Researcher: How does a nanobody grip a largely helical surface where small hydrophobic patches lie among charged and amide side chains? The site belongs to a eukaryotic RidA family protein.

Target: MSGTVLHRKSGLVFISGQTAADEDGITAQTERVLQKVDERLAAAGTDKSHILQAQIWLKDIERDFKAMNGVWVQWVDQDNKPARATTEAPMANGKILVEIMVVASAKETP

Starting nanobody: EVQVVESGGGLVQPGGSLRLSCAASGFTLDSDTVNIGWYRQAPGNQHERVAIIYIDGATIYPDSVKGRFTISRDNAKNTGYLQMNSLKSEDTAVYYCATREILSEDDFDDYWGQGTQVTVSS

The two are predicted to dock like this:
């Protein structure tokens, strides 16, 4: 899985920042981004209950923070909320409104 | 008491329509702070989200119901709705309204209804 790193000594899983520039609007992009995060966590043998840290970048934080957060709060594991920071940044592609990168713990090995 | 209560379920023939209602009491279905979702569960299956309307008004549907189901809300009646058209036998399930009120960046309250049965059979 490109952009996913399991560090076996620490038991940490690093997921590259996810974007969804092909979706129209902040809500659809955030939904798809979080779906991609779920997929990559599952491929690494873990899930969103094991996320330790999340970094969120928004193209326009004043415009989009509330809507992005509405999707995030709907998605997040309410018993296992990660440490989160959200900031504004220029994006690599003009269509990208949101990018999310997470670090998670691995589950115990087989 | 804070709660949401579903209504409008029943028995309907294939191709028929139903409108489900989700009436909130004890809190306000505020379009700026409350997401409203509809979920369904058939016996032996996990919950499947069939519609959500977000605080920005955006709606999302899975492919299985897209074009047939429409979620909406009426703030004056403190009620959310799910219009279900062109119903199929595979739509048979208990349907739940679930609301998530966003209180802050990390804080929210969830309210789930007890469910309403929808049965589609000839």
């Amino acid at each position: 899985m490109s952009g996913t790193v399991l560090h076996r000594k620490s038991g940490l899983v690093f997921i590259s920042g996810q974007t969804a520039a092909d979706e129209d609007g902040i809500t659809a992009q955030t939904e798809r981004v979080l779906q991609k995060v779920d997929e990559r966590l599952a491929a690494a043998g873990t899930d969103k209950s094991h996320i330790l840290q999340a970094q969120i970048w928004l193209k326009d934080i004043e415009r989009d923070f509330k809507a992005m957060n509405g999707v995030w709060v709907q998605w997040v594991d309410q018993d296992n909320k990660p440490a989160r920071a959200t900031t504004e940044a220029p994006m690599a592609n003009g269509k990208i409104l949101v990018e999310i990168m997470v670090v998670a713990s691995a589950k115990e090995t087989p | 008491e804070v709660q949401v209560v579903e209504s409008g379920g029943g028995l309907v023939q294939p191709g028929g329509s139903l409108r489900l209602s989700c009436a909130a009491s004890g809190f306000t279905l505020d379009s700026d702070t409350v997401n409203i979702g509809w979920y369904r569960q058939a016996p032996g299956n996990q919950h499947e989200r069939v519609a959500i309307i977000y605080i920005d008004g955006a709606t999302i549907y899975p492919d299985s119901v897209k074009g047939r189901f429409t979620i909406s809300r009426d703030n004056a009646k403190n009620t959310g709705y799910l219009q279900m058209n062109s119903l199929k036998s595979e739509d048979t399930a208990v349907y739940y309204c679930a609301t998530r009120e966003i209180l802050s960046e990390d804080d929210f309250d969830d309210y789930w209804g007890q469910g309403t049965q929808v049965t589609v059979s000839s």

Modeller: It has to cover those patches while giving buried polar groups partners. Initially, CDR1 and CDR2 meet the target's helices around Thr27, Glu31, Gly70 and Gln74, while CDR3 reaches Val73, Lys81 and Arg84. Numbering is sequential along each chain, with no antibody scheme. All structures and outcomes here are computed, not measured. Each trial modifies the baseline, the best design so far, which is replaced only when outranked.

Researcher: What do p.Asp106Trp and p.Phe108Ala do in CDR3?

Modeller: The pair ranks higher and becomes the baseline. Ala108 trades the ring's packing against target Val73, Gln78 and Lys81 for a backbone hydrogen bond to Gln78. Trp106 only grazes the surface, losing a backbone bond to target Lys81. Binder Asp32 and Asp107 gain salt bridges, which may offset losses elsewhere, but neither substitution can be credited alone.

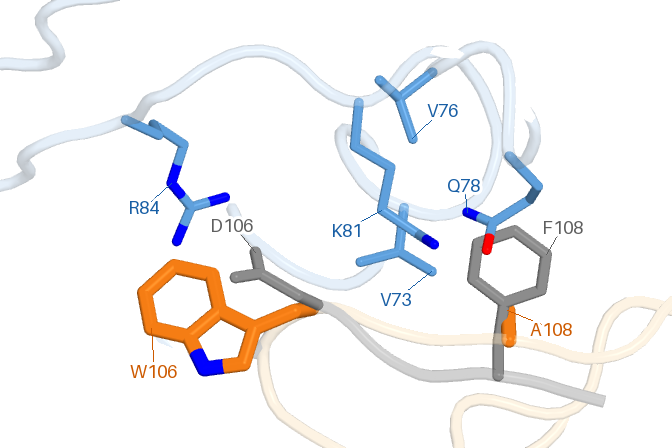
p.Asp106Trp and p.Phe108Ala, with old side chains gray, new ones orange, and target residues, including Gln78 and Lys81, blue. Only one of the repeated predictions is pictured each time, with dashes for its possible hydrogen bonds; some don't hold up in repeat predictions, and the text doesn't count them.

Researcher: And p.Asn35Phe in CDR1?

Modeller: It ranks far lower. Asn35 hydrogen-bonds to target Gln74 and the Gly70 backbone. A bulky phenyl ring cannot do that, which may be why no reliable complex emerges.

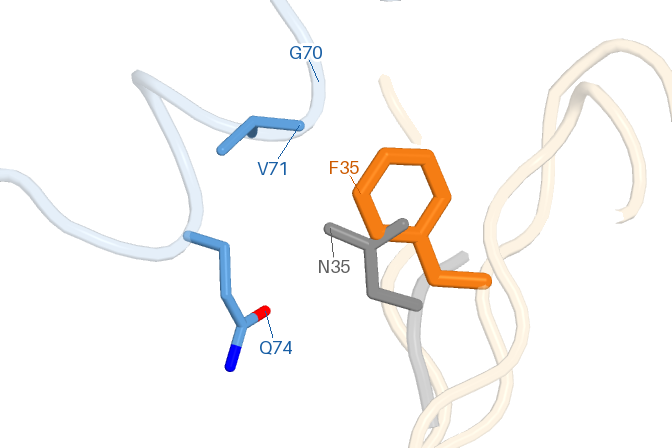
p.Asn35Phe beside target Gly70, Val71 and Gln74.

Researcher: What about p.Ile52Leu with p.Tyr54Ser in CDR2?

Modeller: They are predicted to be strongly deleterious, leaving the binder's placement uncertain. Ile52 touches target Gln74, while Tyr54 spans both helices and hydrogen-bonds to target Glu31. Serine probably cannot fill that space, though leucine may also contribute.

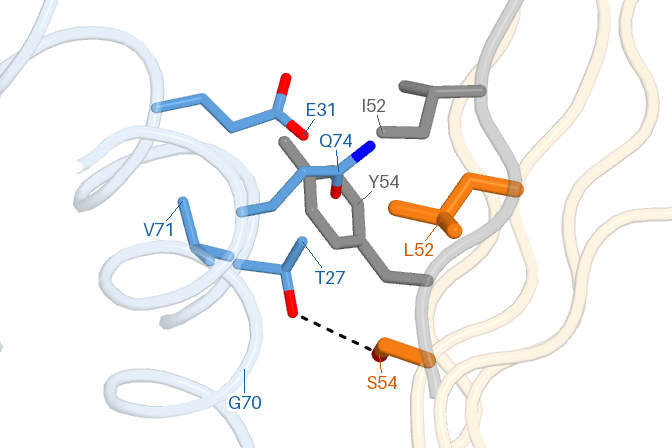
p.Ile52Leu and p.Tyr54Ser near target Glu31, Val71 and Gln74.

Researcher: How do p.Asn35Thr and p.Ala108Thr fare?

Modeller: Far lower in rank, with no dependable arrangement. Threonine is polar, but may be too short to reproduce Asn35's hydrogen bonds. Branching at binder position 108 could also disturb the backbone bond to target Gln78.

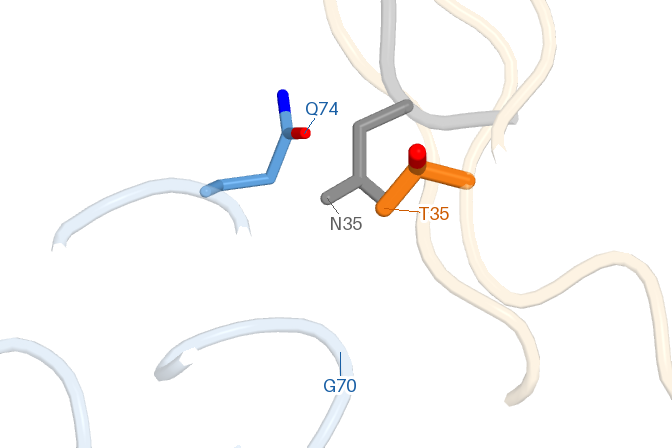
p.Asn35Thr beside target Gly70 and Gln74.

Researcher: Suppose p.Ile55Tyr in CDR2 accompanies p.Arg100Ser in CDR3?

Modeller: That trial ranks much lower. Tyr55 keeps isoleucine's contacts and adds a hydrogen bond to the target's Lys66 backbone. Ser100 bonds to target Gln74, but gives up arginine's backbone bonds spanning Val73, Gln74 and Val76. It also loses the packing against Gln74, a plausible cost.

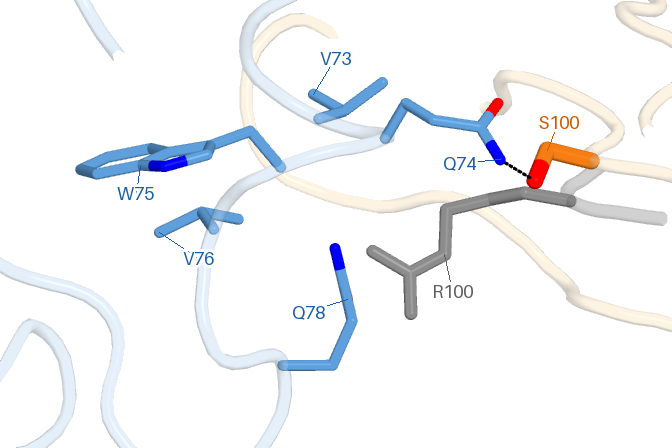
p.Arg100Ser near target Val73, Gln74 and Val76.

Researcher: And p.Ile55Tyr with p.Trp106Glu?

Modeller: This combination ranks lower. Tyr55 again adds its hydrogen bond, and Glu106 stays peripheral despite nearby target Lys81 and Arg84. Binder Asp56 loses its bond to target Thr27. Both Tyr55 trials separate binder Ile102 from target Gly70, hinting that the larger ring shifts the fit.

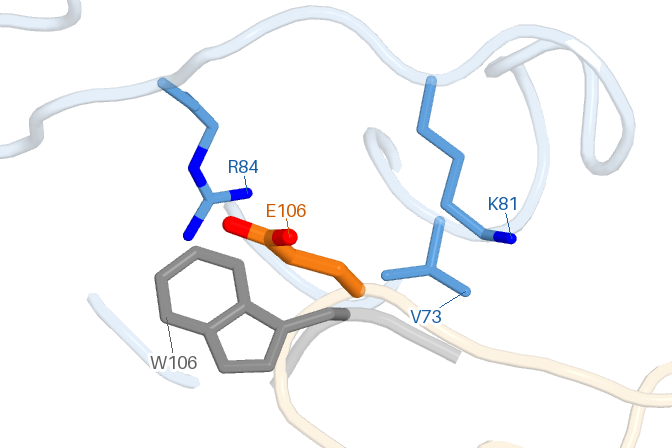
p.Trp106Glu near target Val73, Lys81 and Arg84.

Researcher: What follows from p.Tyr54Trp and p.Ile60Phe in CDR2?

Modeller: A strongly deleterious prediction, without a trustworthy docking geometry. Tyr54 and Ile60 both rest against target Glu31. Enlarging them together may crowd that patch, and it removes tyrosine's hydrogen-bonding hydroxyl.

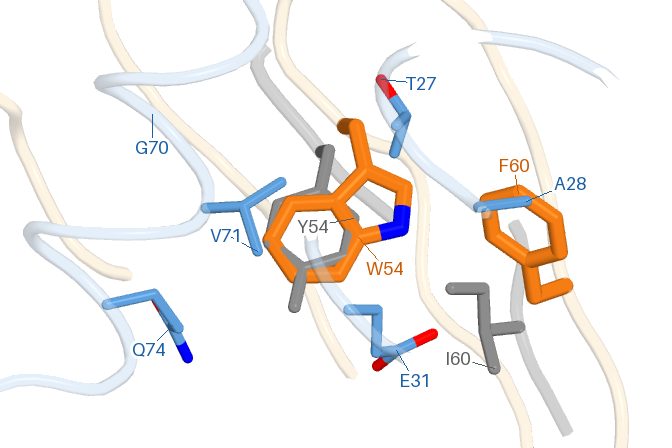
p.Tyr54Trp and p.Ile60Phe near target Thr27, Glu31 and Val71.

Researcher: What about p.Asp56Asn in CDR2 with p.Ala108Asp?

Modeller: The design ranks far lower. Asn56 preserves the contacts with target Thr27 and Ala67. Asp108 touches target Val73 and hydrogen-bonds to Gln78, while binder Glu105 loses its backbone bond to target Asn69 but regains a salt bridge with Arg84. Placing a charge against valine may be costly, though neither substitution is isolated.

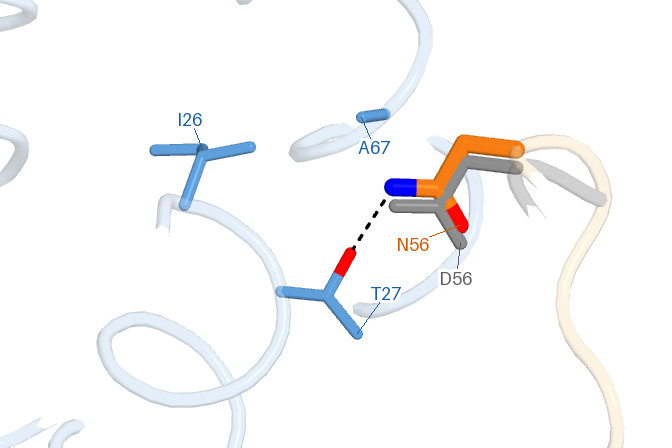
p.Asp56Asn beside target Ile26, Thr27 and Ala67.

Researcher: And p.Ile60Thr alone?

Modeller: It is predicted to be deleterious. Threonine keeps the contact with target Glu31 and adds a hydrogen bond, but binder Glu105 loses its bond to target Asn69. The new bond may not repay the cost of displacing water.

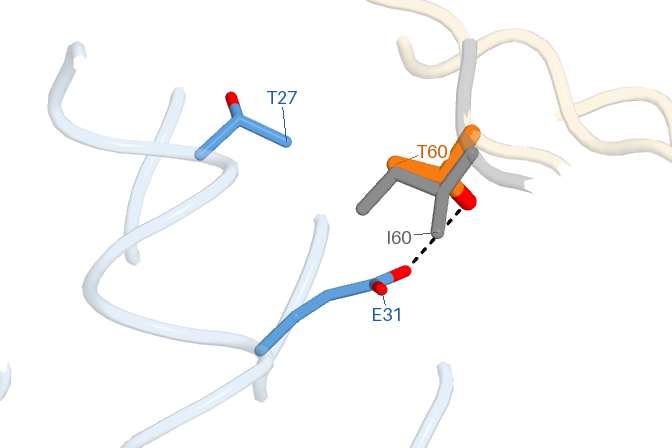
p.Ile60Thr beside target Thr27 and Glu31.

Researcher: How about p.Ile60Phe with p.Ala108Phe?

Modeller: Together they rank lower. Phe60 extends onto target Thr27 and Ala28, and Phe108 recovers its original packing. However, backbone hydrogen bonds to target Gln78 and Asn69 disappear, suggesting that extra contact does not make up for altered CDR3 seating.

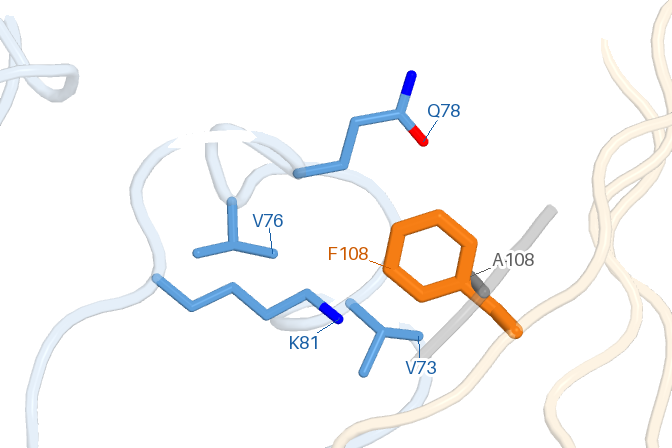
p.Ala108Phe near target Val73, Gln78 and Lys81.

Researcher: What does p.Arg100Phe do?

Modeller: It is predicted to be beneficial and joins the baseline. Phenylalanine gives up arginine's hydrogen bonds but still lies against target Gln74. Binder Ala108 gains contact with target Val73, while binder Ile52 and Tyr54 lose some packing. A rigid, neutral ring may cover the glutamine more cheaply than a flexible, charged chain.

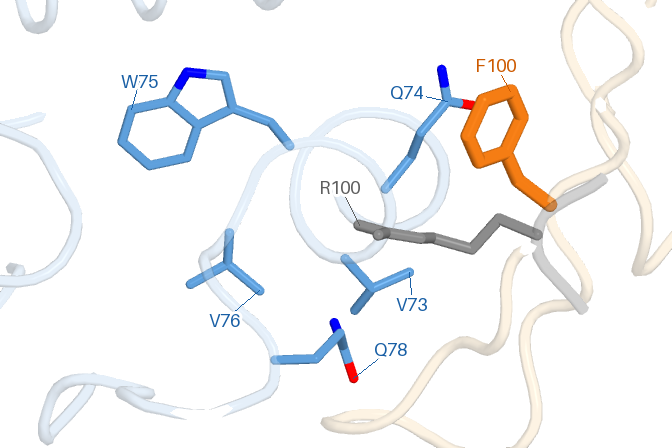
p.Arg100Phe near target Val73, Gln74 and Val76.

Researcher: And p.Ala58Gly with p.Ile60Ala in CDR2?

Modeller: These rank much lower. Ala58 sits against target Thr27 and Ile60 against target Glu31, whereas their smaller replacements hardly reach. That helix seems to need the missing hydrocarbon.

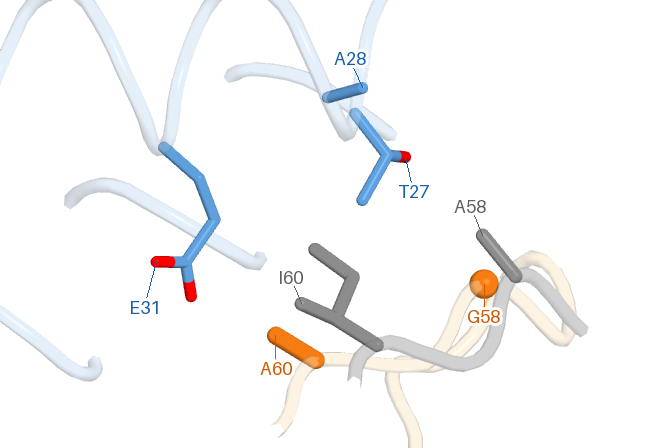
p.Ala58Gly and p.Ile60Ala near target Thr27, Ala28 and Glu31.

Researcher: What happens with p.Phe100His and p.Trp106Leu?

Modeller: They rank lower. His100 still meets target Gln74, and Leu106 skims the same residues as tryptophan, so the contacts do not explain the decline.

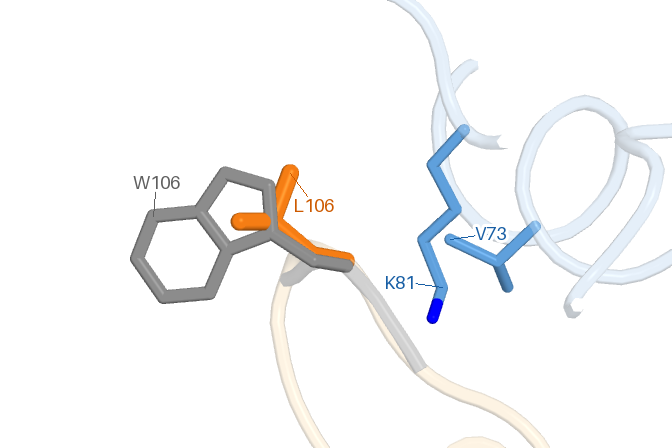
p.Trp106Leu near target Val73 and Lys81.

Researcher: And p.Glu105Asp in CDR3?

Modeller: The prediction is roughly neutral, so the baseline keeps glutamate. Both residues touch target Phe65 and make a backbone hydrogen bond to Asn69, which may explain why length matters little.

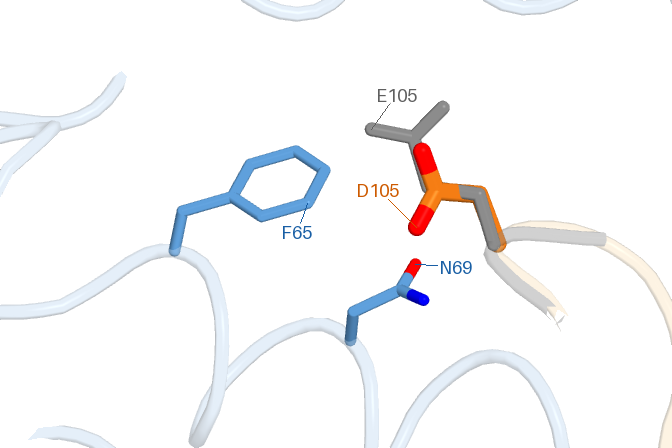
p.Glu105Asp beside target Phe65 and Asn69.

Researcher: What about p.Trp106Pro?

Modeller: It ranks far lower, and the complex cannot be placed reliably. Tryptophan only brushes the target, so the likelier cause is proline restricting the CDR3 backbone.

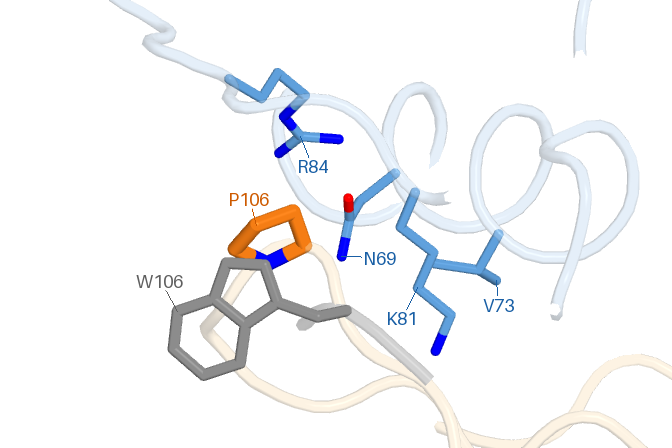
p.Trp106Pro near target Asn69, Val73, Lys81 and Arg84.

Researcher: How do p.Phe100Gln and p.Asp107Gln fare in CDR3?

Modeller: They are predicted to be deleterious. Gln100 keeps contact with target Gln74 and bonds to the Val73 backbone, but Gln107 loses the salt bridge to target Lys81. Binder Asn35 also loses its bond to target Gln74. Either the missing ring or the missing charge could matter.

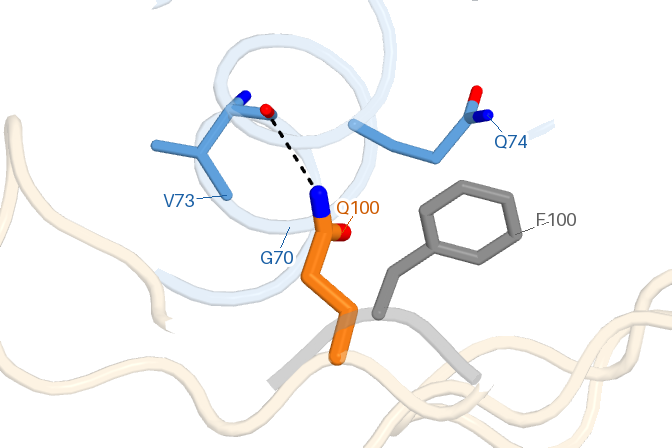
p.Phe100Gln near target Gly70, Val73 and Gln74.

Researcher: And p.Asp32Tyr in CDR1 with p.Ile55Asn?

Modeller: That pair ranks far lower, and the nanobody docks differently. Asp32's salt bridge to target Lys66 and Ile55's packing against target Lys66 and Gly70 vanish, with neither replacement holding a contact. Losing isoleucine's hydrophobic cover may contribute.

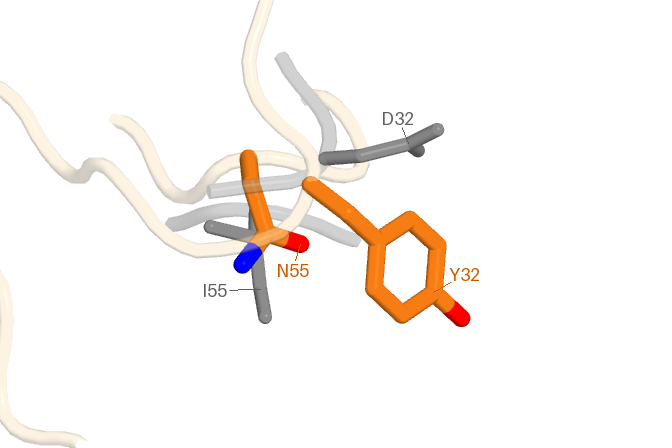
p.Asp32Tyr and p.Ile55Asn, with the old binder overlaid on the new pose and no target residue close enough to draw.

Researcher: What about p.Asp32Arg with p.Asp110Thr in CDR3?

Modeller: This trial ranks higher, and both substitutions are kept. Arg32 loses the salt bridge to target Lys66, and binder position 110 has no persistent target contact before or after. The contacts do not explain the gain, but that bridge appears dispensable.

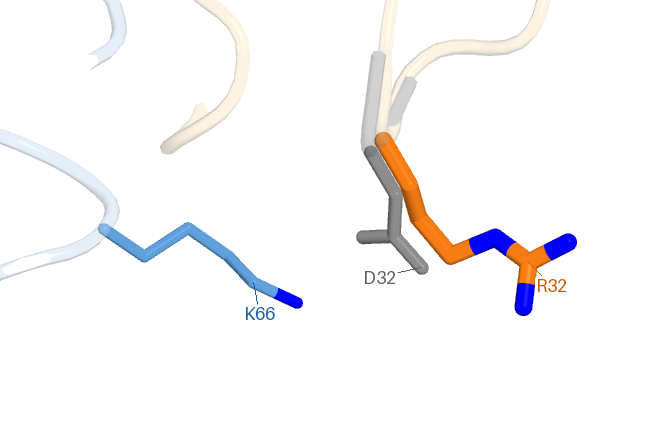
p.Asp32Arg near target Lys66.

Researcher: Which design is best overall?

Modeller: The one carrying p.Asp32Arg, p.Arg100Phe, p.Asp106Trp, p.Phe108Ala and p.Asp110Thr. It ranks far higher than the start, with moderate confidence in its predicted interface.

Sequence: EVQVVESGGGLVQPGGSLRLSCAASGFTLDSRTVNIGWYRQAPGNQHERVAIIYIDGATIYPDSVKGRFTISRDNAKNTGYLQMNSLKSEDTAVYYCATFEILSEWDADTYWGQGTQVTVSS

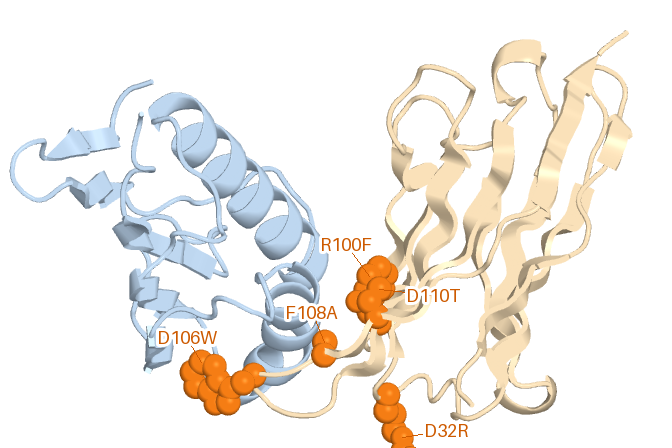
The whole final complex, with the target pale blue, the binder pale orange and substituted side chains as orange spheres.

Researcher: What does this target want from a binder?

Modeller: The predictions favor a compact amide at binder position 35, bonding to target Gly70 and Gln74, and tyrosine at 54, bridging the helices and bonding to target Glu31. Around them, binder Ile55, Ala58 and Ile60 supply modest hydrophobic cover, while Asp56 and framework Arg49 provide polar partners for target Thr27 and Glu31.

In CDR3, they favor phenylalanine at 100 against target Gln74, the only gain traced to a single substitution. The preferred loop also has Ile102 and a small Ala108 against target Val73, either acidic residue at 105, tryptophan at 106, and Asp107 facing target Lys81, although Ile102 is never varied and much of the other evidence comes from pairs.

They disfavor replacing binder Asn35, shrinking or enlarging the CDR2 contact residues, and putting proline at 106. An added hydrogen bond or broader contact is not enough by itself, especially when CDR3 loses its backbone bonds to target Asn69 or Gln78.